Minibinder substitutions against a Spirochaetota HU protein

The target is an HU family DNA-binding protein from Spirochaetota, possibly just one domain of it.

Target sequence: MTKHEIIDQITRQSGLKRREISYIVDSFLGGVLNSLDGDDKVEIRGFGVFYRTVRKSRTLYSPIAKRSLDIPARSVVLFKASKSTEREIQ

Starting binder sequence: MSPMFKKLIRPAKLLARLFKSIKKRNADTFTKKLLLAMVEVQESALDSYQKKNGDDSPILKELKKETKELKKEVEKLIKKDQ

Predicted complex (target, then binder):
């Protein structure tokens, strides 16, 4: 299910303009990222938690450039799904 | 009023309009849960804005109060589906 399909479903069920639903959905996604910039985690009950962590720097050899490349430390966004989302495989 | 703060007002108004329409049309539980998730993230965004800027303005307090009340109303609406 894509972002487009989610927006379509909310539009059909609400009767608001699709442009307004798209704006709310985009604001939701932007809100997650903005909250994480403040060192906050973002918890959605029954779904999971968005959080940031640090990937440490490393050095890699580039076969194309034929030299070592330094990859700086970086902050990444991760997601941990709530246990309530688990399903048995059958 | 900062440009970031203005970006928080419009979603709050649209979420309130979305709630009224979802309730009136008795949308499915999936859509109600999506609304709840969006309201929770909006609440988190308002808290983060206040913390970062030390903003204690009456407009921000009103927006946070309205968002918390909206969250409670959406939770109540979802509970009726159970």
């Amino acid at each position: 299910m894509t972002k487009h399909e989610i927006i379509d479903q909310i539009t059909r069920q609400s009767g608001l303009k699709r442009r307004e639903i798209s704006y709310i959905v985009d604001s939701f996604l932007g809100g997650v990222l903005n909250s994480l910039d403040g060192d906050d985690k973002v918890e959605i009950r029954g779904f999971g938690v968005f959080y940031r962590t640090v990937r440490k720097s490393r050095t890699l050899y580039s076969p194309i450039a034929k030299r070592s490349l330094d990859i700086p430390a970086r902050s990444v966004v991760l997601f941990k799904a709530s246990k309530s989302t688990e399903r048995e495989i059958q | 009023m900062s440009p970031m703060f203005k970006k928080l007002i419009r979603p709050a108004k649209l979420l309130a309009r979305l709630f009224k329409s979802i309730k009136k049309r008795n949308a499915d539980t999936f859509t109600k849960k999506l609304l709840l998730a969006m309201v929770e993230v909006q609440e988190s965004a308002l808290d983060s804005y206040q913390k970062k800027n030390g903003d204690d303005s009456p407009i921000l307090k009103e927006l946070k109060k309205e968002t918390k009340e909206l969250k409670k109303e959406v939770e109540k609406l979802i509970k009726k589906d159970q």

All structures and outcomes here are computed predictions, with no laboratory measurement behind them.

Consider a design with glutamate in place of the binder's Asp28. Predicted affinity is about level with the starting design, which remains the running best. In the loop between the first two helices, Asp28 hydrogen bonds to the target's Gln9 and Gln13. The longer glutamate keeps a side-chain bond to Gln13 but loses the backbone bond and the link to Gln9, so those appear dispensable.

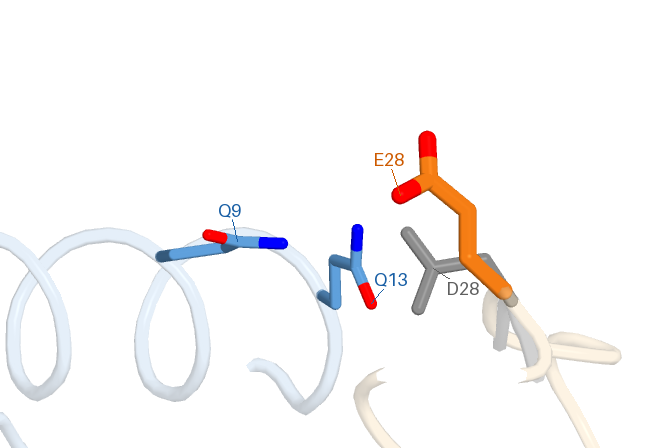
Glutamate in place of Asp28 beside target Gln9 and Gln13, with the old side chain gray, the new one orange and target residues blue. Here and below, any dashes link polar atoms that lie close in one sampled model; some don't hold up in repeat predictions, and the text doesn't count them.

Carrying methionine in place of Lys7 and Leu18, valine in place of Arg10 and tryptophan in place of Met38, the binder is predicted to attach far less firmly. No reliable pose emerges. Leu18 and Met38 had both rested on the target's Ile24, with Ile10 and Phe28 on either side. Tryptophan may overfill this greasy patch, though no one substitution can be blamed.

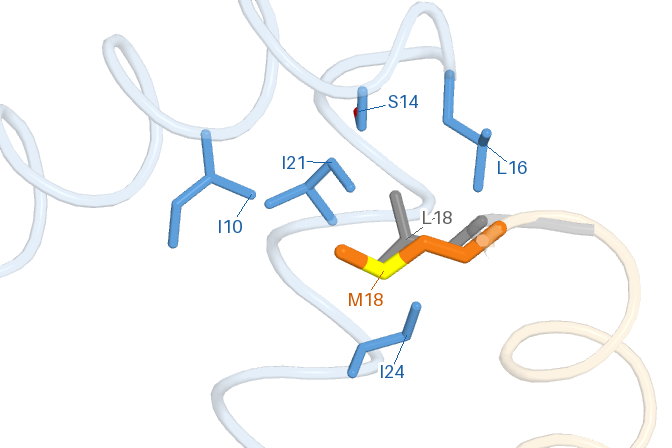
Methionine in place of Leu18, with target Ile10, Leu16 and Ile24.

The design with asparagine in place of Leu15, arginine in place of Ser21, lysine in place of Arg25 and glutamate in place of Ala27 is a much worse predicted binder than the running best. Its placement is uncertain. Leu15 had covered the target's Ile24, while Ser21 and Arg25 hydrogen bonded to the target backbone between Arg12 and Ser14. Lost hydrophobic cover and disturbed backbone bonds could both contribute.

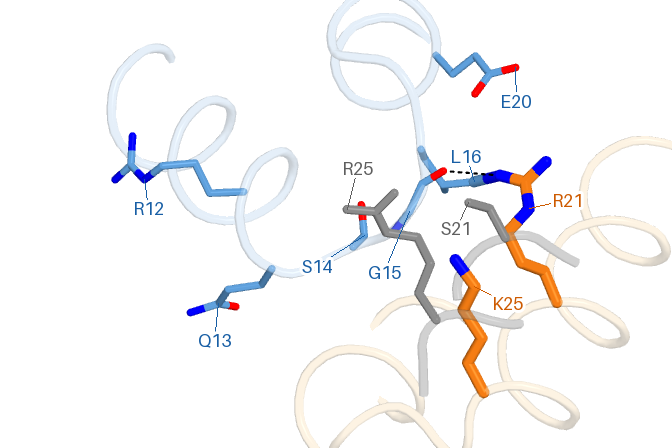
Arginine in place of Ser21 and lysine in place of Arg25, near target Arg12, Gln13 and Ser14.

With glutamine in place of Glu40, the binder's predicted hold tightens, and this becomes the running best. On the second helix, Glu40 only brushed the target's Glu43, Ile44 and Arg45. Glutamine lies against Ile44 and hydrogen bonds to the Arg45 backbone, although binder Ala37 eases off Ile44 and Ser48 loses its bond to target Asp40. A neutral amide probably settles more readily than a carboxylate beside a hydrophobic side chain and an acidic one.

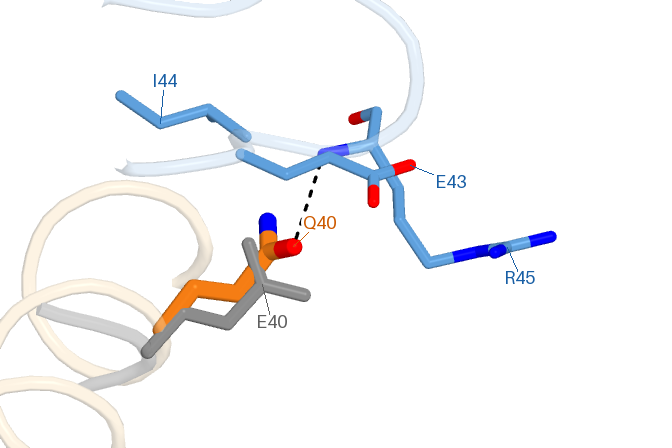
Glutamine in place of Glu40, with target Glu43, Ile44 and Arg45.

The next design has lysine in place of Arg10, aspartate in place of Leu15, isoleucine in place of Ala27 and tyrosine in place of Asp28. Predicted affinity drops steeply, with no dependable pose. Aspartate puts a charge where leucine met the target's Ile24, and the loop that met Gln13 becomes much bulkier. Either could be responsible.

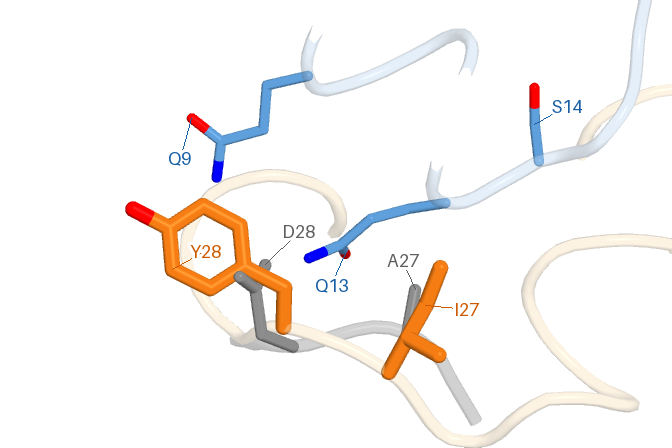
Tyrosine in place of Asp28 and isoleucine in place of Ala27, overlaid on the earlier pose by target Gln9, Gln13 and Ser14.

Aspartate in place of Arg10, tyrosine in place of Leu14, leucine in place of Phe30 and alanine in place of Leu34 are together detrimental to predicted binding. Positions 10 and 14 keep their partners around the target's Tyr23. The smaller residues at 30 and 34, however, give up target Met1 and hardly reach Gln9 and Ile10. Binder Leu18 also leaves Ile10, and Asp28 loses side-chain hydrogen bonds. Thinner packing on the target's first helix is a plausible cause.

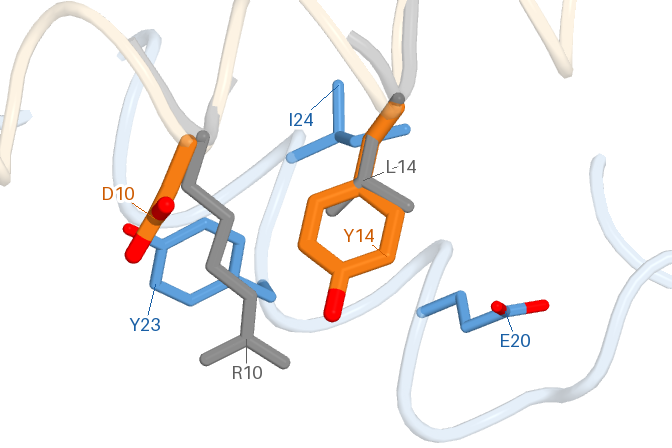
Tyrosine in place of Leu14 and aspartate in place of Arg10, with target Glu20, Tyr23 and Ile24.

Consider glycine in place of Leu18. Predicted affinity falls far below the running best, and the binder has no well-defined pose. This lone substitution removes the side chain lying against the target's Ile10 and Leu16. Glycine probably both empties a hydrophobic site and weakens the binder's first helix.

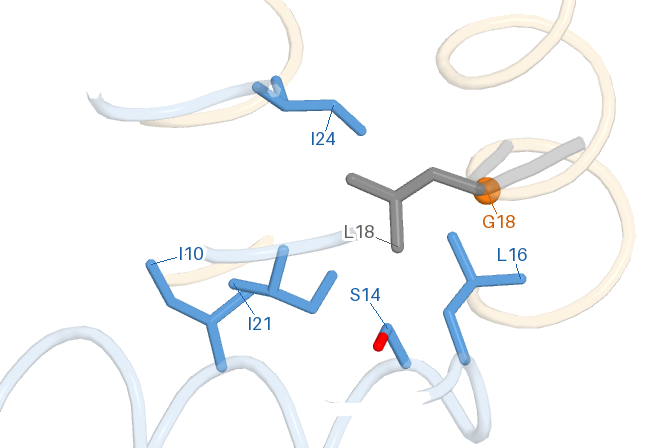
Glycine in place of Leu18, with target Ile10, Leu16 and Ile24.

Carrying tryptophan in place of Leu14, the binder is expected to attach less firmly. The ring meets the same target residues as leucine: Glu20, Tyr23 and Ile24. Along the same helix, though, Pro11 leaves Tyr23, Leu15 leaves Ile24, and Ser21 loses its bond to the backbone of target Ser14. The extra bulk seems to shift the helix, and new contacts by Ser21 and Arg25 do not compensate.

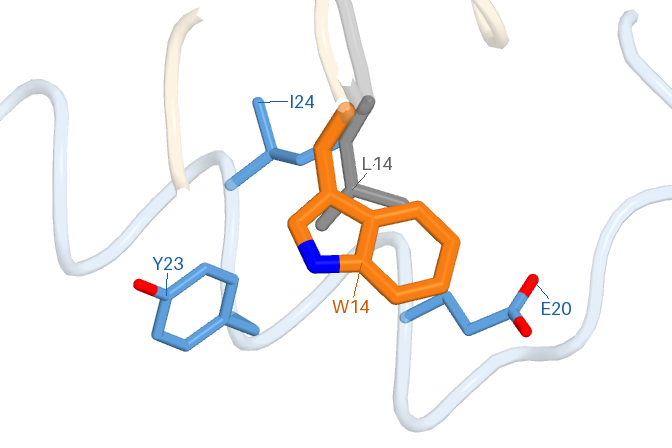
Tryptophan in place of Leu14, with target Glu20, Tyr23 and Ile24.

With phenylalanine in place of Val41, the design is about as good a predicted binder as the running best, which stays. Valine on the second helix touches the target's Phe28, Gly31, Val32 and Ile44. Phenylalanine trades Ile44 for Val42, while binder Thr31 stops resting on target Gln13. This hydrophobic site apparently has room for a ring without rewarding it.

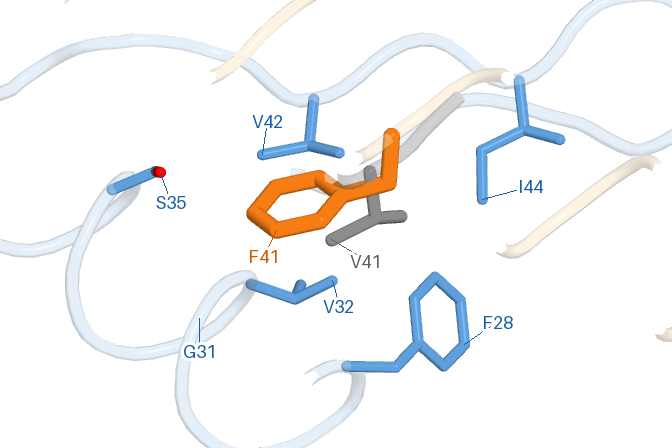
Phenylalanine in place of Val41, with target Phe28, Gly31, Val32, Val42 and Ile44.

Given isoleucine in place of Arg10, valine in place of Asp28, leucine in place of Phe30 and proline in place of Ala37, the predicted hold loosens greatly. No credible pose results. Valine cannot make aspartate's side-chain bonds to the target's Gln9 and Gln13, and proline may kink the second helix, but their effects cannot be separated from the others.

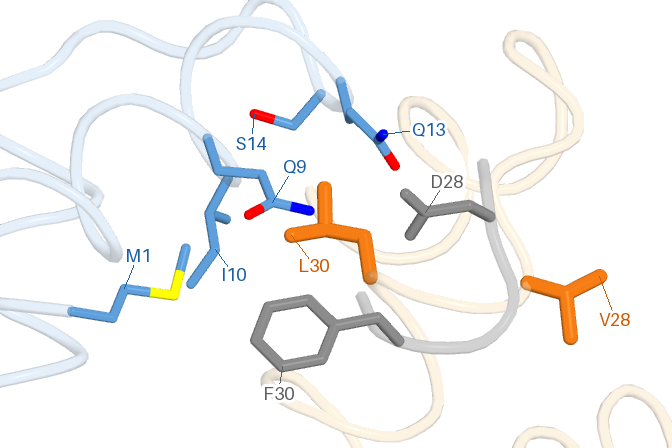
Leucine in place of Phe30 and valine in place of Asp28, overlaid on the earlier pose by target Met1, Gln9 and Gln13.

The next design has alanine in place of Pro11. Predicted affinity rises, making it the running best. The contacts explain little: proline lay against the target's Tyr23 and Ser27, which alanine merely grazes. Binder Ser48 regains its bond to target Asp40, but Leu18 and Asp28 lose touch with target Leu16 and Gln9, respectively. Alanine may help by restoring a backbone hydrogen bond within the first helix.

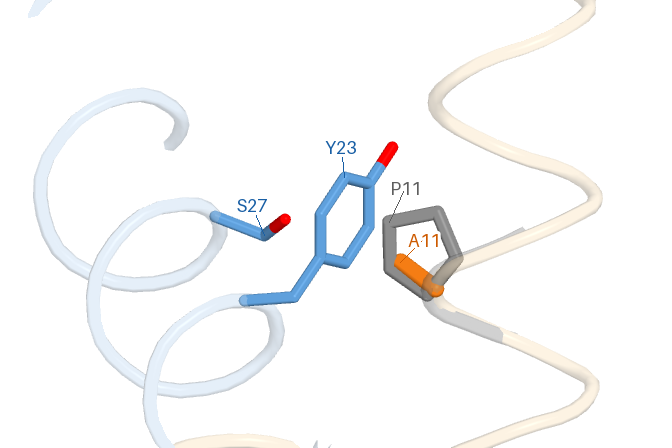
Alanine in place of Pro11, with target Tyr23 and Ser27.

Tyrosine in place of Arg10, glutamate in place of Leu18, aspartate in place of Thr31 and phenylalanine in place of Leu34 prove highly detrimental to predicted binding. The pose is unresolved. Glutamate would bring a charge against the target's Ile10 and Ile24. This is a likely culprit given the glycine result, though the residues at 31 and 34 also alter the surface facing target Gln13 and Ile10.

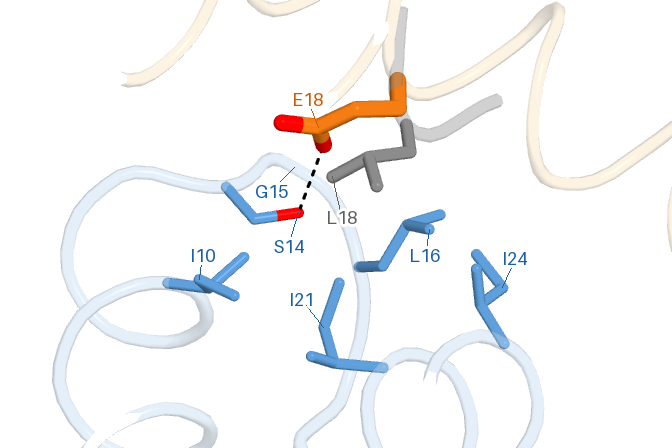
Glutamate in place of Leu18, with target Ile10, Leu16 and Ile24.

Consider proline in place of Leu14, lysine in place of Leu15, and leucine in place of both Ser21 and Val41. Predicted affinity is sharply lowered, and the binder sits differently. Of leucine's target partners, Pro14 keeps only Tyr23, and Lys15 gives up Ile24. Leu21 meets target Glu20 instead of bonding to the Ser14 backbone, and Leu41 loses Val32 and Ile44. Disruption of the first helix and its hydrophobic face may drive the shift.

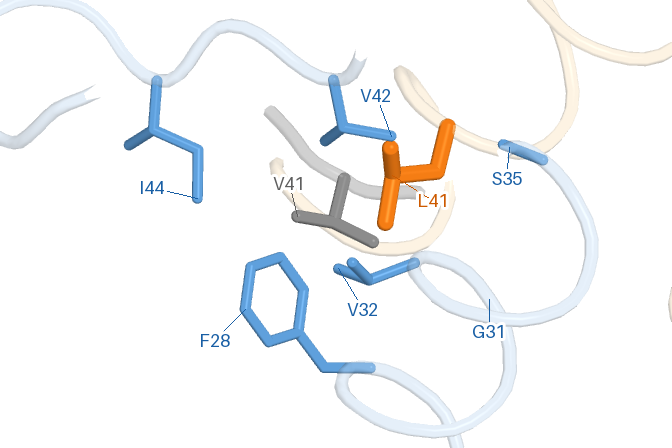
Leucine in place of Val41, with target Phe28, Gly31, Val32 and Ile44.

Carrying tyrosine in place of Lys7, asparagine in place of Arg17, threonine in place of Arg25 and leucine in place of Ser44, the binder is predicted to attach much less firmly. It finds no trustworthy pose. Asparagine cannot form Arg17's salt bridge to the target's Glu20, and threonine lacks Arg25's reach toward Ser14. Both losses may matter, but neither is tested alone.

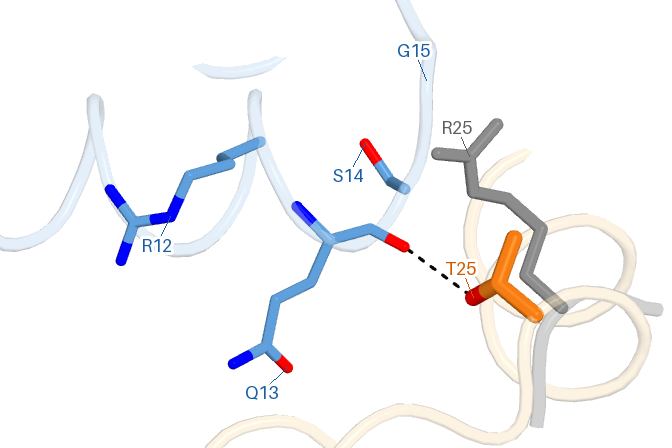
Threonine in place of Arg25, with target Arg12, Gln13 and Ser14.

The design with glutamate in place of Gln40 is a worse predicted binder than the running best. Restoring the original residue removes the hydrogen bond to the target's Arg45 backbone and leaves only a glancing contact with Ile44. No salt bridge to Arg45 appears in exchange, which reinforces the case for the neutral amide.

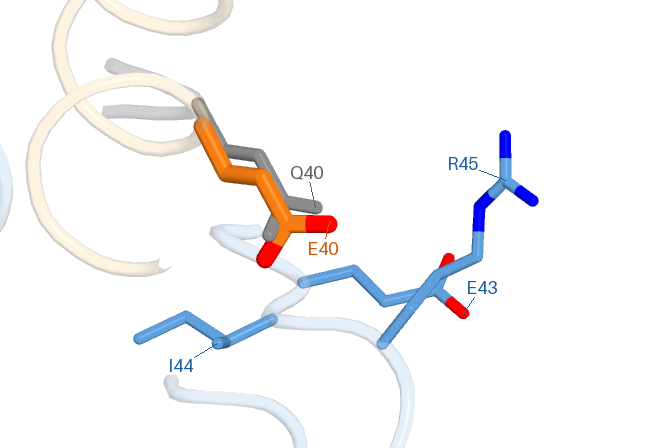
Glutamate in place of Gln40, with target Glu43, Ile44 and Arg45.

With leucine in place of Ile22, glycine in place of Asn26, histidine in place of Gln42 and isoleucine in place of Ser44, the predicted hold tightens, giving a new running best. Ile22 only skimmed the target's Ser14, whereas leucine rests on both Gln13 and Ser14. Binder Gly26 lightly touches Gln13, binder Ile44 grazes target Ser35, Val42 and Glu43, and His42 makes no lasting contact. Elsewhere, the binder's Lys7 and Asp28 gain hydrogen bonds to target Tyr23 and Gln9, while Ala27 and Ser48 lose contacts. Leu22 is a plausible contributor, but the credit belongs to the set.

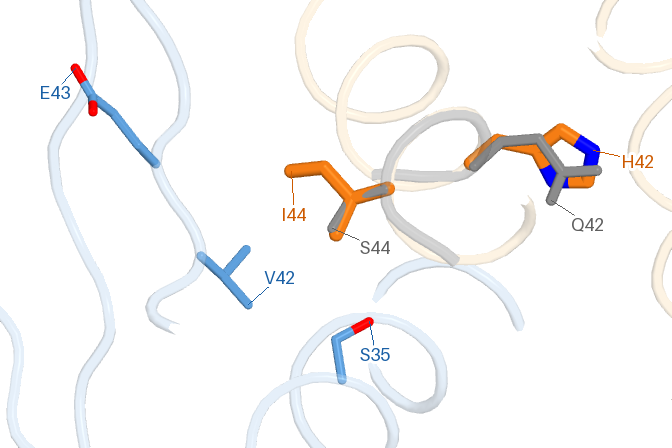
Isoleucine in place of Ser44 and histidine in place of Gln42, with target Ser35, Val42 and Glu43.

The next design has serine in place of Asp28. Predicted affinity is essentially unchanged, and aspartate stays. Serine keeps the side-chain and backbone hydrogen bonds to the target's Gln13 and drops the link to Gln9. As with glutamate, bonding to Gln13 seems sufficient, and the negative charge appears optional.

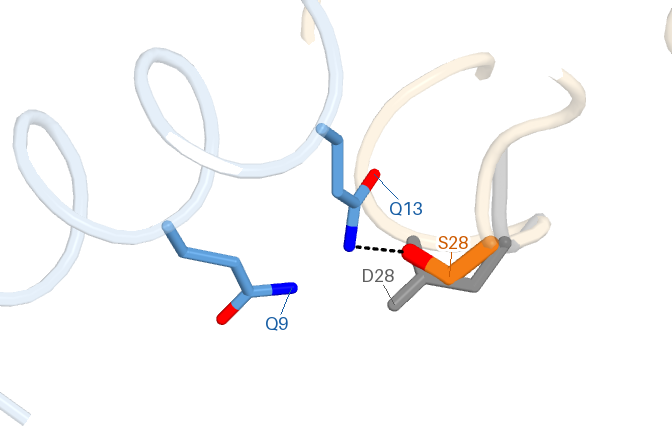
Serine in place of Asp28, with target Gln9 and Gln13.

Methionine in place of Leu15 makes little difference to predicted binding, so leucine stays. Both side chains cover the target's Ile24, and binder Leu18 picks up target Ile21 without evident benefit. Another hydrophobic residue of similar size evidently serves here.

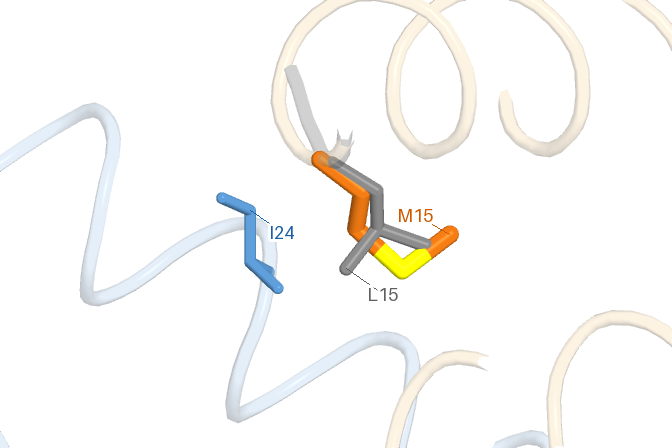
Methionine in place of Leu15, with target Ile24.

The best design overall carries Ala11, Leu22, Gly26, Gln40, His42 and Ile44. It has a confidently modelled interface and is predicted to bind far better than the starting design.

Final binder sequence: MSPMFKKLIRAAKLLARLFKSLKKRGADTFTKKLLLAMVQVHEIALDSYQKKNGDDSPILKELKKETKELKKEVEKLIKKDQ

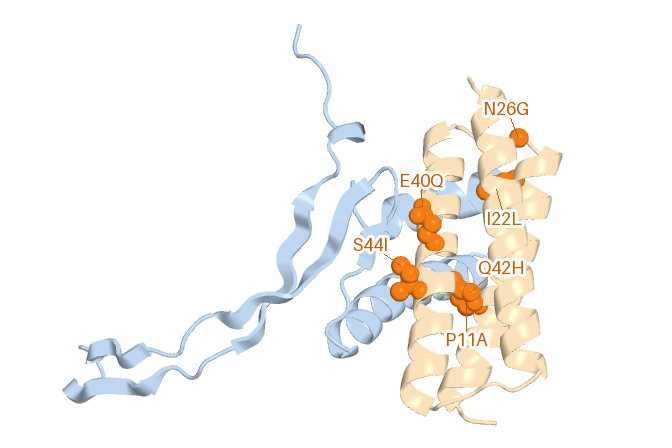
The whole final complex, with the target pale blue, the binder pale orange and side chains that differ from the start as orange spheres.

The predictions favor a hydrophobic face across two binder helices. Leu14, Leu15, Leu18, Leu34 and Met38 cover the target's Ile10, Tyr23, Ile24 and Phe28, with Phe30 against Met1 and Val41 reaching Val32 and Ile44. Position 18 needs a substantial nonpolar side chain, and 14 prefers leucine to tryptophan. Position 15 accepts methionine and 41 accepts phenylalanine.

Around that face, the predictions favor neutral glutamine at 40 for the target's Arg45 backbone, and a polar residue at 28 that can bond to Gln13. The best design also keeps Arg17 paired with target Glu20, and Ser21 and Arg25 bonded to the backbone around target Ser14, though none is tested singly. The substitutions to avoid are glycine at 18, tryptophan at 14, glutamate at 40 and proline at 11. On weaker evidence from combined substitutions, the same goes for other helix prolines, charged or polar residues at 15 and 18, and smaller side chains at 30 and 34.